The target is the large polyvalent protein-associated domain-containing protein from Lachnospiraceae, or possibly one domain of it.

Target sequence: METTVFLEALEKIMSERYSSRLYHIGGYQEAAVCIQSSSNGWIVYNGERGNRYNEVKCDTILKACLEFIRKMTHRVEDISAMEKELLLLVTKVA

Starting minibinder sequence: MSKKKKKEKIKKFIAPILDFLEELAEKTGDPTFYNIYFMFGTLYYYVSQGEDVEKQLKKLIPRLKEALEEYERSRGSGGKKKKKKQ

Backbone model:
């Protein structure tokens, strides 16, 4: 499963639910949940005043996407729905 | 005291705050409200993991103060426009 597939799926899920000002895939964005690659995996964090807060290091893109989703909202039903859609999208690779 | 005390505390004080902030951020479109949402979401997460509430709140307070100051500057017109020309 290619990293691009996961990130495209995550982008689709986020764009359906949130303003693009509230999340960023591929680097730092102020006042957003961010995901980017690092030397041995992925990091997910909250961007604030040029700093990274609540950073979680993940060794797989799947774990990073799940952490990303869980940082966007605390509502269990929304988390469950997004995680399910993520898995459906990534297993439905064309 | 890690029985249901932690969950009751989360439900009583943090969860409703998160709901309100999330809606406020969406309604206003201002990323500062989502910044504040993330701060309380982080507190909610760490408390759910068994972290000390007082310790995490002490870390939150300076971040919250800075976010509110930035919000006032951004929402209040950046201060550059109210130029003096009086």
């Amino acid at each position: 499963m290619e990293t691009t597939v996961f990130l495209e799926a995550l982008e689709k899920i986020m764009s359906e639910r949130y303003s693009s000002r509230l999340y960023h895939i591929g680097g730092y964005q102020e006042a957003a949940v961010c995901i980017q690659s690092s030397s041995n995996g992925w990091i997910v964090y909250n961007g604030e005043r040029g700093n990274r807060y609540n950073e979680v290091k993940c060794d797989t893109i799947l774990k990073a996407c799940l952490e990303f989703i869980r940082k966007m909202t605390h509502r269990v039903e929304d988390i469950s729905a997004m995680e399910k859609e993520l898995l459906l999208l990534v297993t439905k690779v064309a | 005291m890690s029985k249901k005390k932690k969950k009751e505390k989360i439900k009583k004080f943090i969860a409703p705050i998160l709901d309100f902030l999330e809606e406020l951020a969406e309604k206003t479109g201002d990323p500062t409200f989502y910044n504040i949402y993330f701060m309380f979401g982080t507190l909610y997460y760490y408390v759910s993991q068994g972290e000390d509430v007082e310790k995490q709140l002490k870390k939150l307070i300076p971040r919250l103060k800075e976010a509110l100051e930035e919000y006032e500057r951004s929402r209040g017109s950046g201060g550059k426009k109210k130029k003096k020309k009086q």

Every structure and binding effect described here was predicted by computation, and none was measured.

Round 1 tried Q56N, under which the binder's predicted affinity did not move. The mutation shortened an amide side chain in the binder's third helix. Neither version could be placed on the target with confidence, and the starting design remained the baseline.

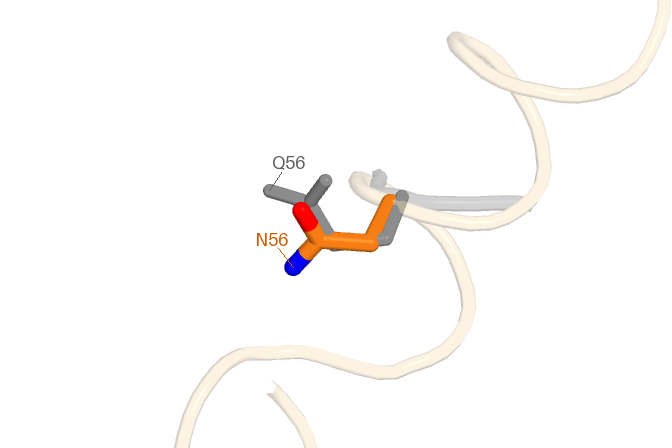
Q56N, with the old binder laid onto the new pose and no target residue near enough to draw; close-ups show old side chains in gray, new ones in orange and target residues in blue. These views use one predicted model apiece and draw its polar contacts as dashes; the description keeps to bonds found in a majority of the models.

Round 2 made I36L, which was predicted to make binding much stronger. The binder now had a credible pose, yet Leu36, in its second helix, made no lasting contact with the target. Leucine suits a helix better than the beta-branched isoleucine, so it may have helped the binder's own fold. This design became the baseline.

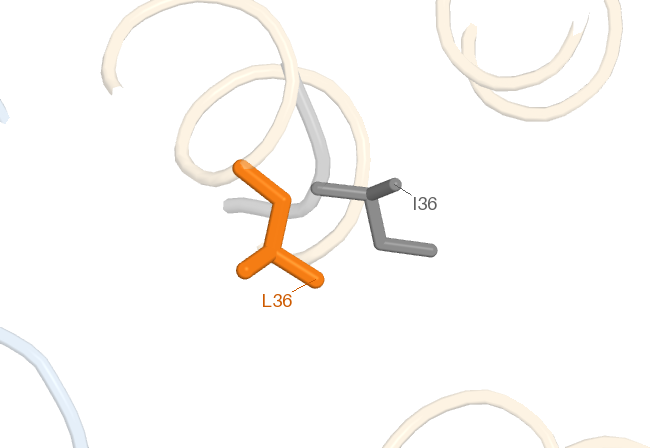
I36L, with no target residue close enough to be drawn.

In round 3, swapping in P31V left a weaker predicted binder. Pro31, early in the binder's second helix, had rested against the target's Arg21. Valine kept that contact and also reached the target's Leu22 and Ala31, while the binder's Tyr46 gained a hydrogen bond to the target's Lys71. These additions did not explain the decline; perhaps proline's rigidity helped start the helix. Pro31 stayed.

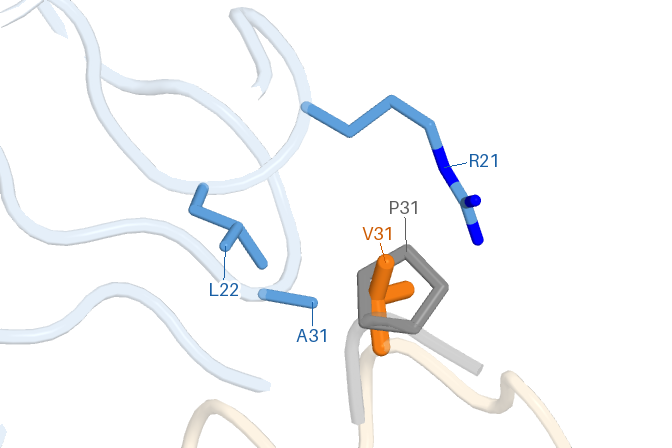
P31V beside the target's Arg21, Leu22 and Ala31.

Round 4 combined E22M, F38Y and Y44E, and the variant's modelled engagement with the target faded sharply. No reliable pose remained. The binder's Phe38 had sat against the target's hydrophobic Leu22, Val33 and Met72, where an added hydroxyl might be hard to accommodate. Its Glu22 and Tyr44 had only grazed the target's Arg75 and His74, respectively. The blame could not be divided, and all three were dropped.

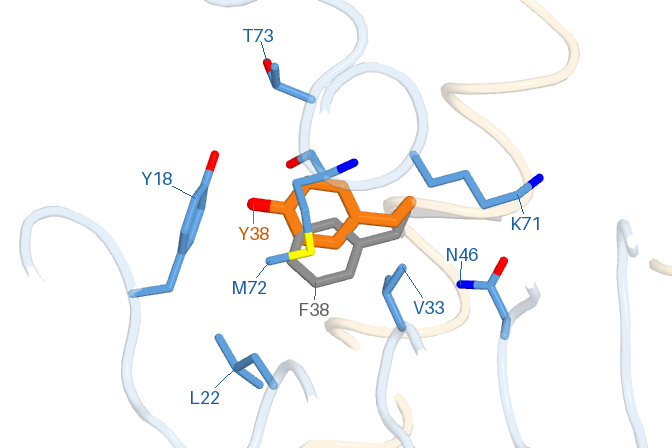
F38Y laid onto the earlier pose, near target residues including Leu22, Val33 and Met72.

Round 5 brought F38N, L60A and S74E, which together strengthened predicted binding. Asn38 kept phenylalanine's contact with the target's Met72 but gave up Leu22 and Val33. In the binder's third helix, Ala60 only brushed the target's Tyr53, which leucine had leaned on, and position 74 had no steady contact before or after.

Elsewhere, the binder's Asn35 and Tyr46 gained hydrogen bonds to the target's Glu48 and Lys71, respectively. Its Leu43 met the target's Asn54, while its Met39 lost contact with the target's Glu48. Smaller side chains may have let the binder settle differently, though no single mutation could be credited. All three entered the baseline.

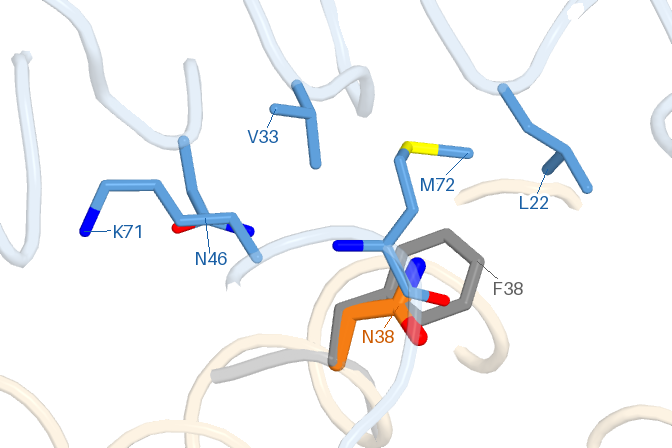
F38N near target residues including Leu22, Val33 and Met72.

Round 6 introduced R63K, and the complex was predicted to form far less readily. Arg63, in the binder's third helix, had lain against the target's Glu48, Arg49 and Tyr53, forming a salt bridge with Glu48 despite the like charge of Arg49 nearby. Lysine kept the charge but gave no dependable pose, suggesting that arginine's reach and flat guanidinium group mattered. Arg63 was retained.

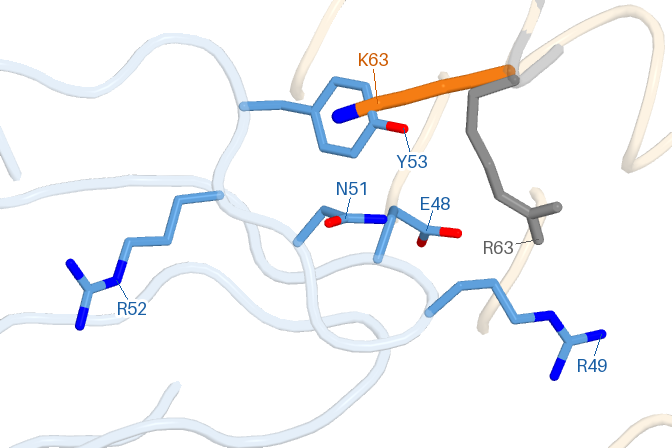
R63K laid onto the earlier pose, near target residues including Glu48, Arg49 and Tyr53.

Under N38F, in round 7, computed affinity stayed about level. Asparagine had touched only the target's Met72, whereas the restored phenylalanine also reached its Tyr18, Leu22 and Val33. Covering this hydrophobic patch brought no evident benefit, and the reversal suggested that round 5 owed its gain to L60A, S74E or both. The baseline kept Asn38.

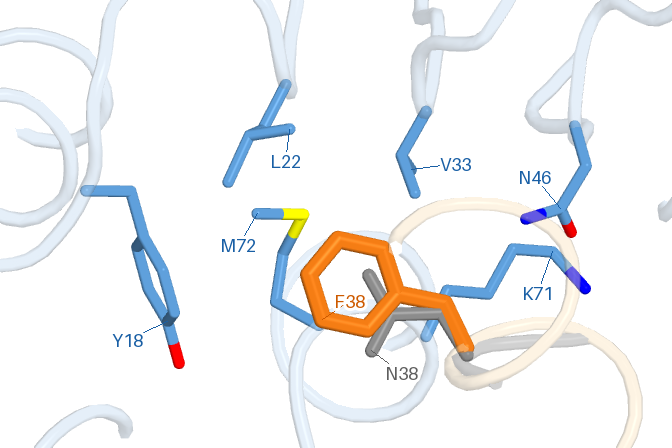
N38F near target residues including Tyr18, Leu22, Val33 and Met72.

Round 8 tested N35I, which on this prediction made binding much weaker. Asn35, in the binder's second helix, had nestled against the target's Ala31 and Ala32 and hydrogen-bonded to its Asn46, its Glu48 and the backbone of its Gly47. Isoleucine's side chain cannot form such bonds and probably left those polar groups poorly partnered. The pose became uncertain, and Asn35 stayed.

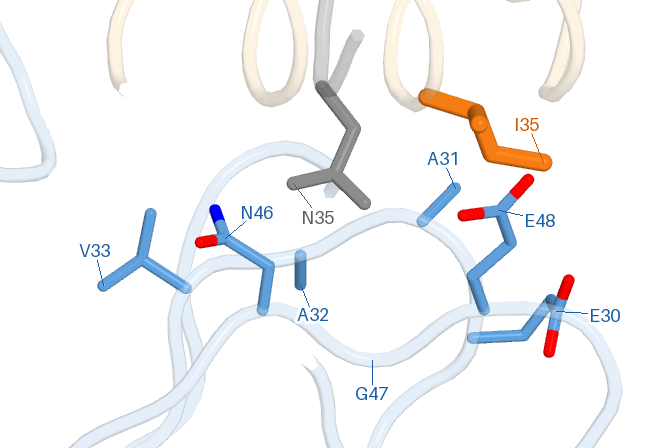
N35I near target residues including Ala31, Ala32, Asn46, Gly47 and Glu48.

In round 9, swapping in Y46W gave a stronger predicted binder. Tyr46, in the binder's second helix, had hydrogen-bonded to the target's Glu67 and Lys71. Tryptophan instead lay against Asn54 and Val56 of the target. Hydrogen bonds at a protein surface compete with water, so burying a broad ring may have been worth more. Trp46 joined the baseline.

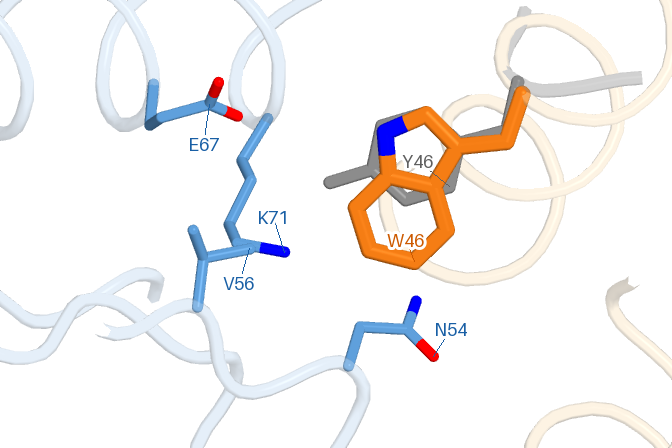
Y46W with the target's Asn54, Val56, Glu67 and Lys71.

Round 10 made G29M, and predicted engagement with the target faded. Gly29, in the loop before the binder's second helix, had formed a backbone hydrogen bond to the target's Arg21, which methionine merely grazed. The binder's Leu18 and Tyr45 also lost contact with the target's His74 and Ile79, respectively. Glycine may have allowed a turn that other residues adopt poorly, and it was kept.

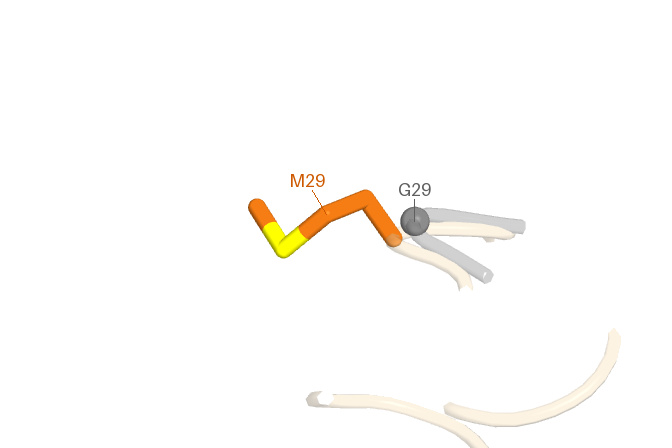
G29M, with no target residue close enough to be drawn.

Round 11 combined Y45L, R63E and E66D, which greatly weakened predicted binding and left no trustworthy pose. The binder's Tyr45 had rested on the target's Arg70 and Ile79, while its Arg63 and Glu66 had formed salt bridges with the target's Glu48 and Arg49, respectively. Placing an acid opposite Glu48 was a plausible culprit, given round 6, but losing the ring or shortening Glu66 could also have hurt. None was kept.

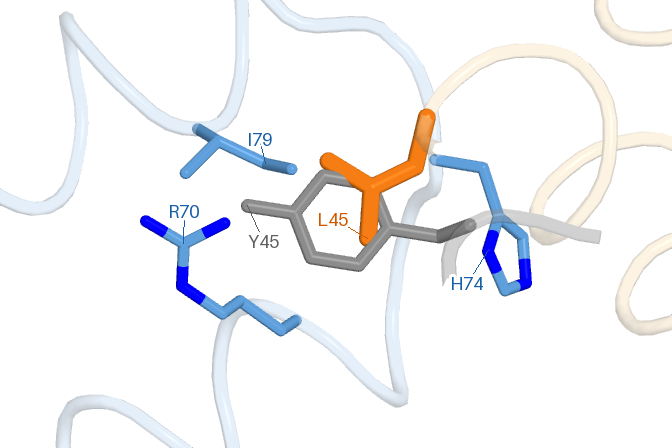
Y45L beside the target's Arg70, His74 and Ile79.

With E66P, in round 12, the complex was expected to form much less readily, and its pose could no longer be defined. Proline removed the acid that had paired with the target's Arg49. It also lacks the backbone NH that a helix relies on, so damage to the binder's third helix may have mattered as much as the lost charge. Glu66 stayed.

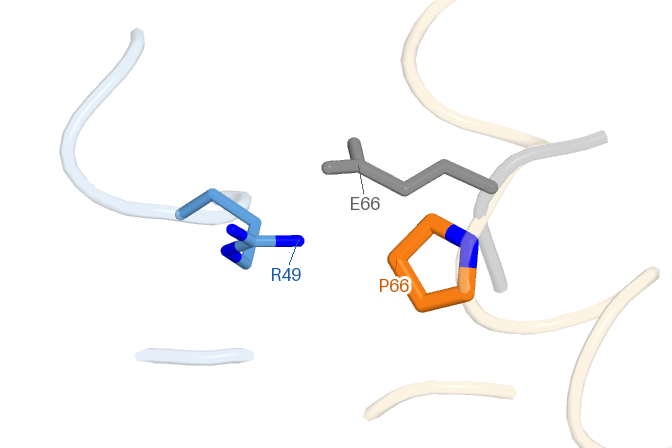
E66P laid onto the earlier pose, beside the target's Arg49.

Under N38W, M39L and Y45W, in round 13, predicted affinity fell steeply. The binder's Met39 had fitted against the target's Asn46, Glu48 and Tyr53, with a backbone hydrogen bond to Asn54. Branched leucine may have fitted less well, or the tryptophans may have crowded the target's Met72 (position 38) or its Arg70 and Ile79 (position 45). With no convincing pose, the cause stayed open, and the baseline stood.

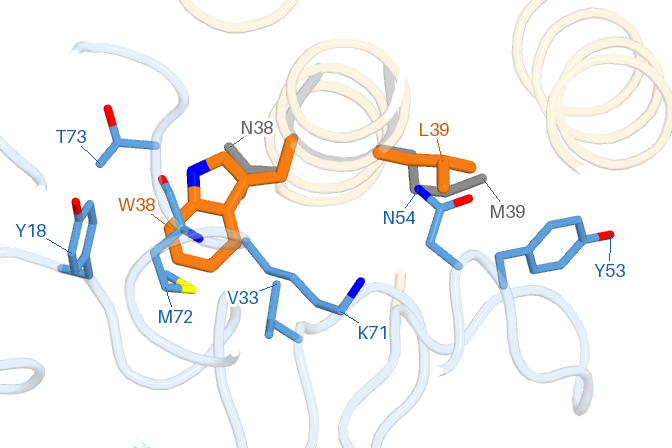
N38W and M39L laid onto the earlier pose, near target residues including Val33, Tyr53, Asn54 and Met72.

Round 14 brought P31W, N38G and E66D, predicted to make binding far weaker. The pose again became unreliable. Tryptophan replaced the compact proline beside the target's Arg21, glycine removed the side chain touching its Met72, and aspartate shortened the acid reaching for its Arg49. Crowding, a looser helix or a stretched salt bridge could each have contributed, and the set was discarded.

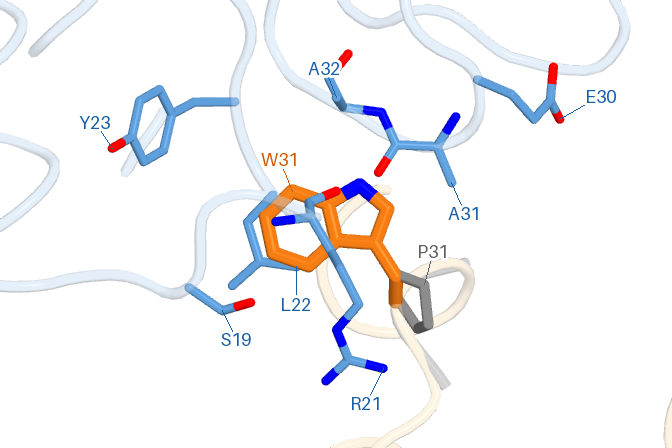
P31W laid onto the earlier pose, near target residues including Arg21, Leu22 and Ala31.

In round 15, swapping in D19A left an about equally good predicted binder. Neither residue, in the binder's first helix, touched the target consistently. The binder's Leu18, Glu22 and Tyr45 did lose their respective contacts with the target's His74, Arg75 and Ile79, which suggested that these were not essential. The baseline kept Asp19.

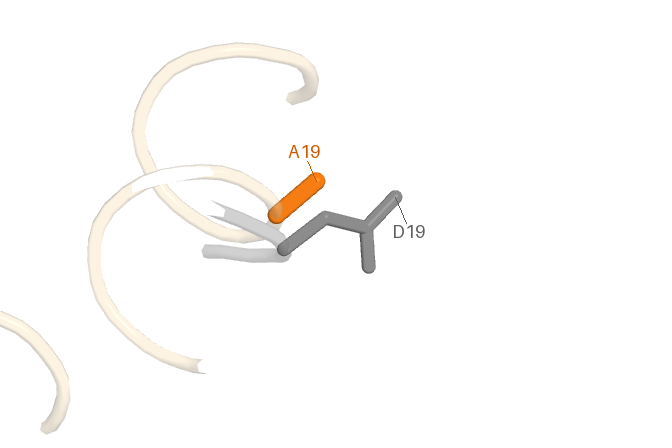
D19A, with no target residue close enough to be drawn.

Round 16 combined L43Q, E66I and K85E, and modelled engagement dropped sharply, leaving no clear pose. Glutamine put a polar group where the binder's Leu43 had met the target's Asn54, and isoleucine could not keep Glu66's salt bridge to the target's Arg49. Lys85, in the binder's tail, had made no steady contact. The first two mutations were the likelier causes, but all were set aside.

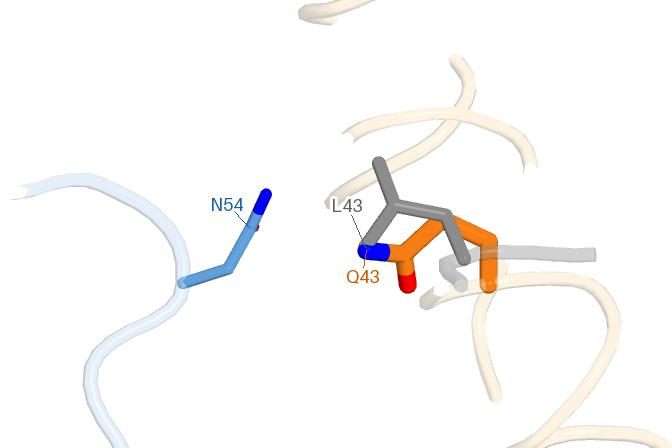
L43Q beside the target's Asn54.

Round 17 tried T32V, which left predicted binding essentially unchanged. Threonine and valine have nearly the same shape, and both only skimmed the target's Ala31 and Glu48 from the binder's second helix. The hydroxyl apparently contributed little there, and Thr32 remained.

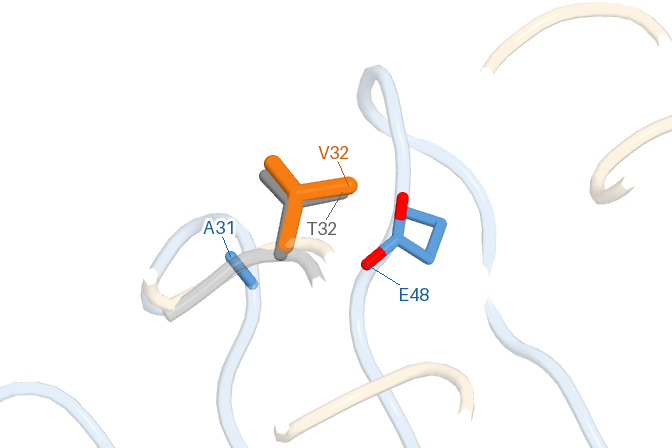
T32V beside the target's Ala31 and Glu48.

With E22R, M39F and A60I, in round 18, the complex was predicted to form far less readily. Arginine replaced the binder's salt-bridge partner for the target's Arg75 with a like charge. Phenylalanine and isoleucine both added bulk near the target's Tyr53, where flexible Met39 and small Ala60 had sat. Repulsion or crowding could explain the loss of a dependable pose, and none of the three was carried forward.

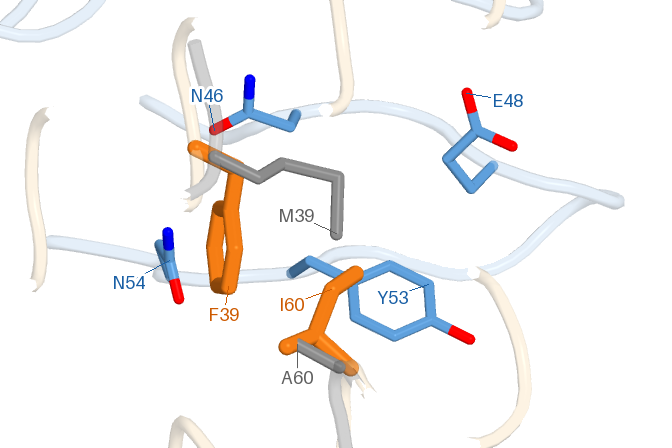
M39F and A60I laid onto the earlier pose, near the target's Asn46, Glu48, Tyr53 and Asn54.

Under L18G, in round 19, predicted affinity dropped far. Leu18, in the binder's first helix, had touched the target's His74, whereas glycine made no lasting contact. The binder's Tyr45 left the target's Ile79 and hydrogen-bonded to its Arg70, and the binder's Thr42 met the target's Asn54. Since D19A had shed the His74 and Ile79 contacts harmlessly, a glycine-weakened helix seemed the better explanation. Leu18 stayed.

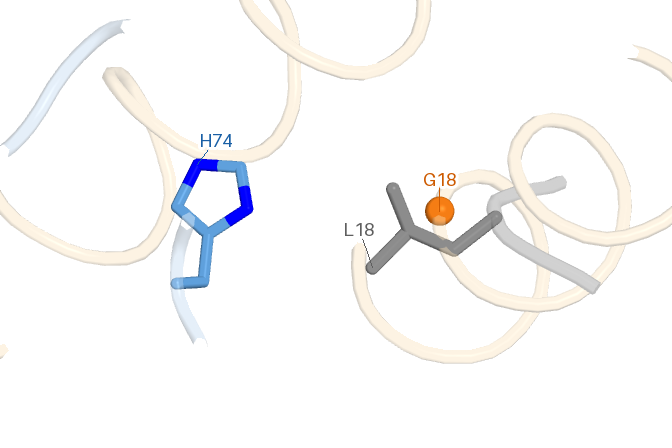
L18G beside the target's His74.

The best design was therefore the baseline from round 9, carrying I36L, F38N, Y46W, L60A and S74E. It had a confidently modelled interface and far stronger predicted binding than the start.

Final sequence: MSKKKKKEKIKKFIAPILDFLEELAEKTGDPTFYNLYNMFGTLYYWVSQGEDVEKQLKKAIPRLKEALEEYERERGSGGKKKKKKQ

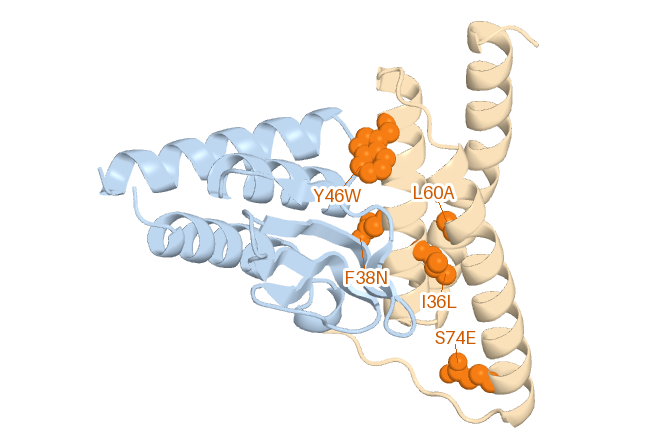
The final complex, with the target in pale blue, the binder in pale orange and the side chains that differ from the start as orange spheres.

For this target, the predictions favored an interface carried mainly by the binder's second and third helices. The clearest needs were Asn35, a small amide bonding to the target's Asn46, Gly47 and Glu48; Arg63, facing the target's Glu48 and Tyr53; and a broad ring at position 46, covering the target's Asn54 and Val56. Glu66, paired with the target's Arg49 alongside the binder's Glu70, also looked worth keeping. So did the binder's flexible Met39, nonpolar Leu43 and aromatic Tyr45, although these were only changed in combinations.

The predictions also favored residues that probably support the binder's shape: leucines at 18 and 36, and Gly29 and Pro31 beside the target's Arg21. Ala60 and Glu74 were favored together, without separate evidence for either. Binder positions 19, 32 and 38 tolerated the single swaps tried. The changes to avoid were a hydrophobic residue at 35, even the conservative lysine at 63, and glycine or proline in the middle of a helix. Extra hydrophobic contact alone was no guarantee of better predicted binding.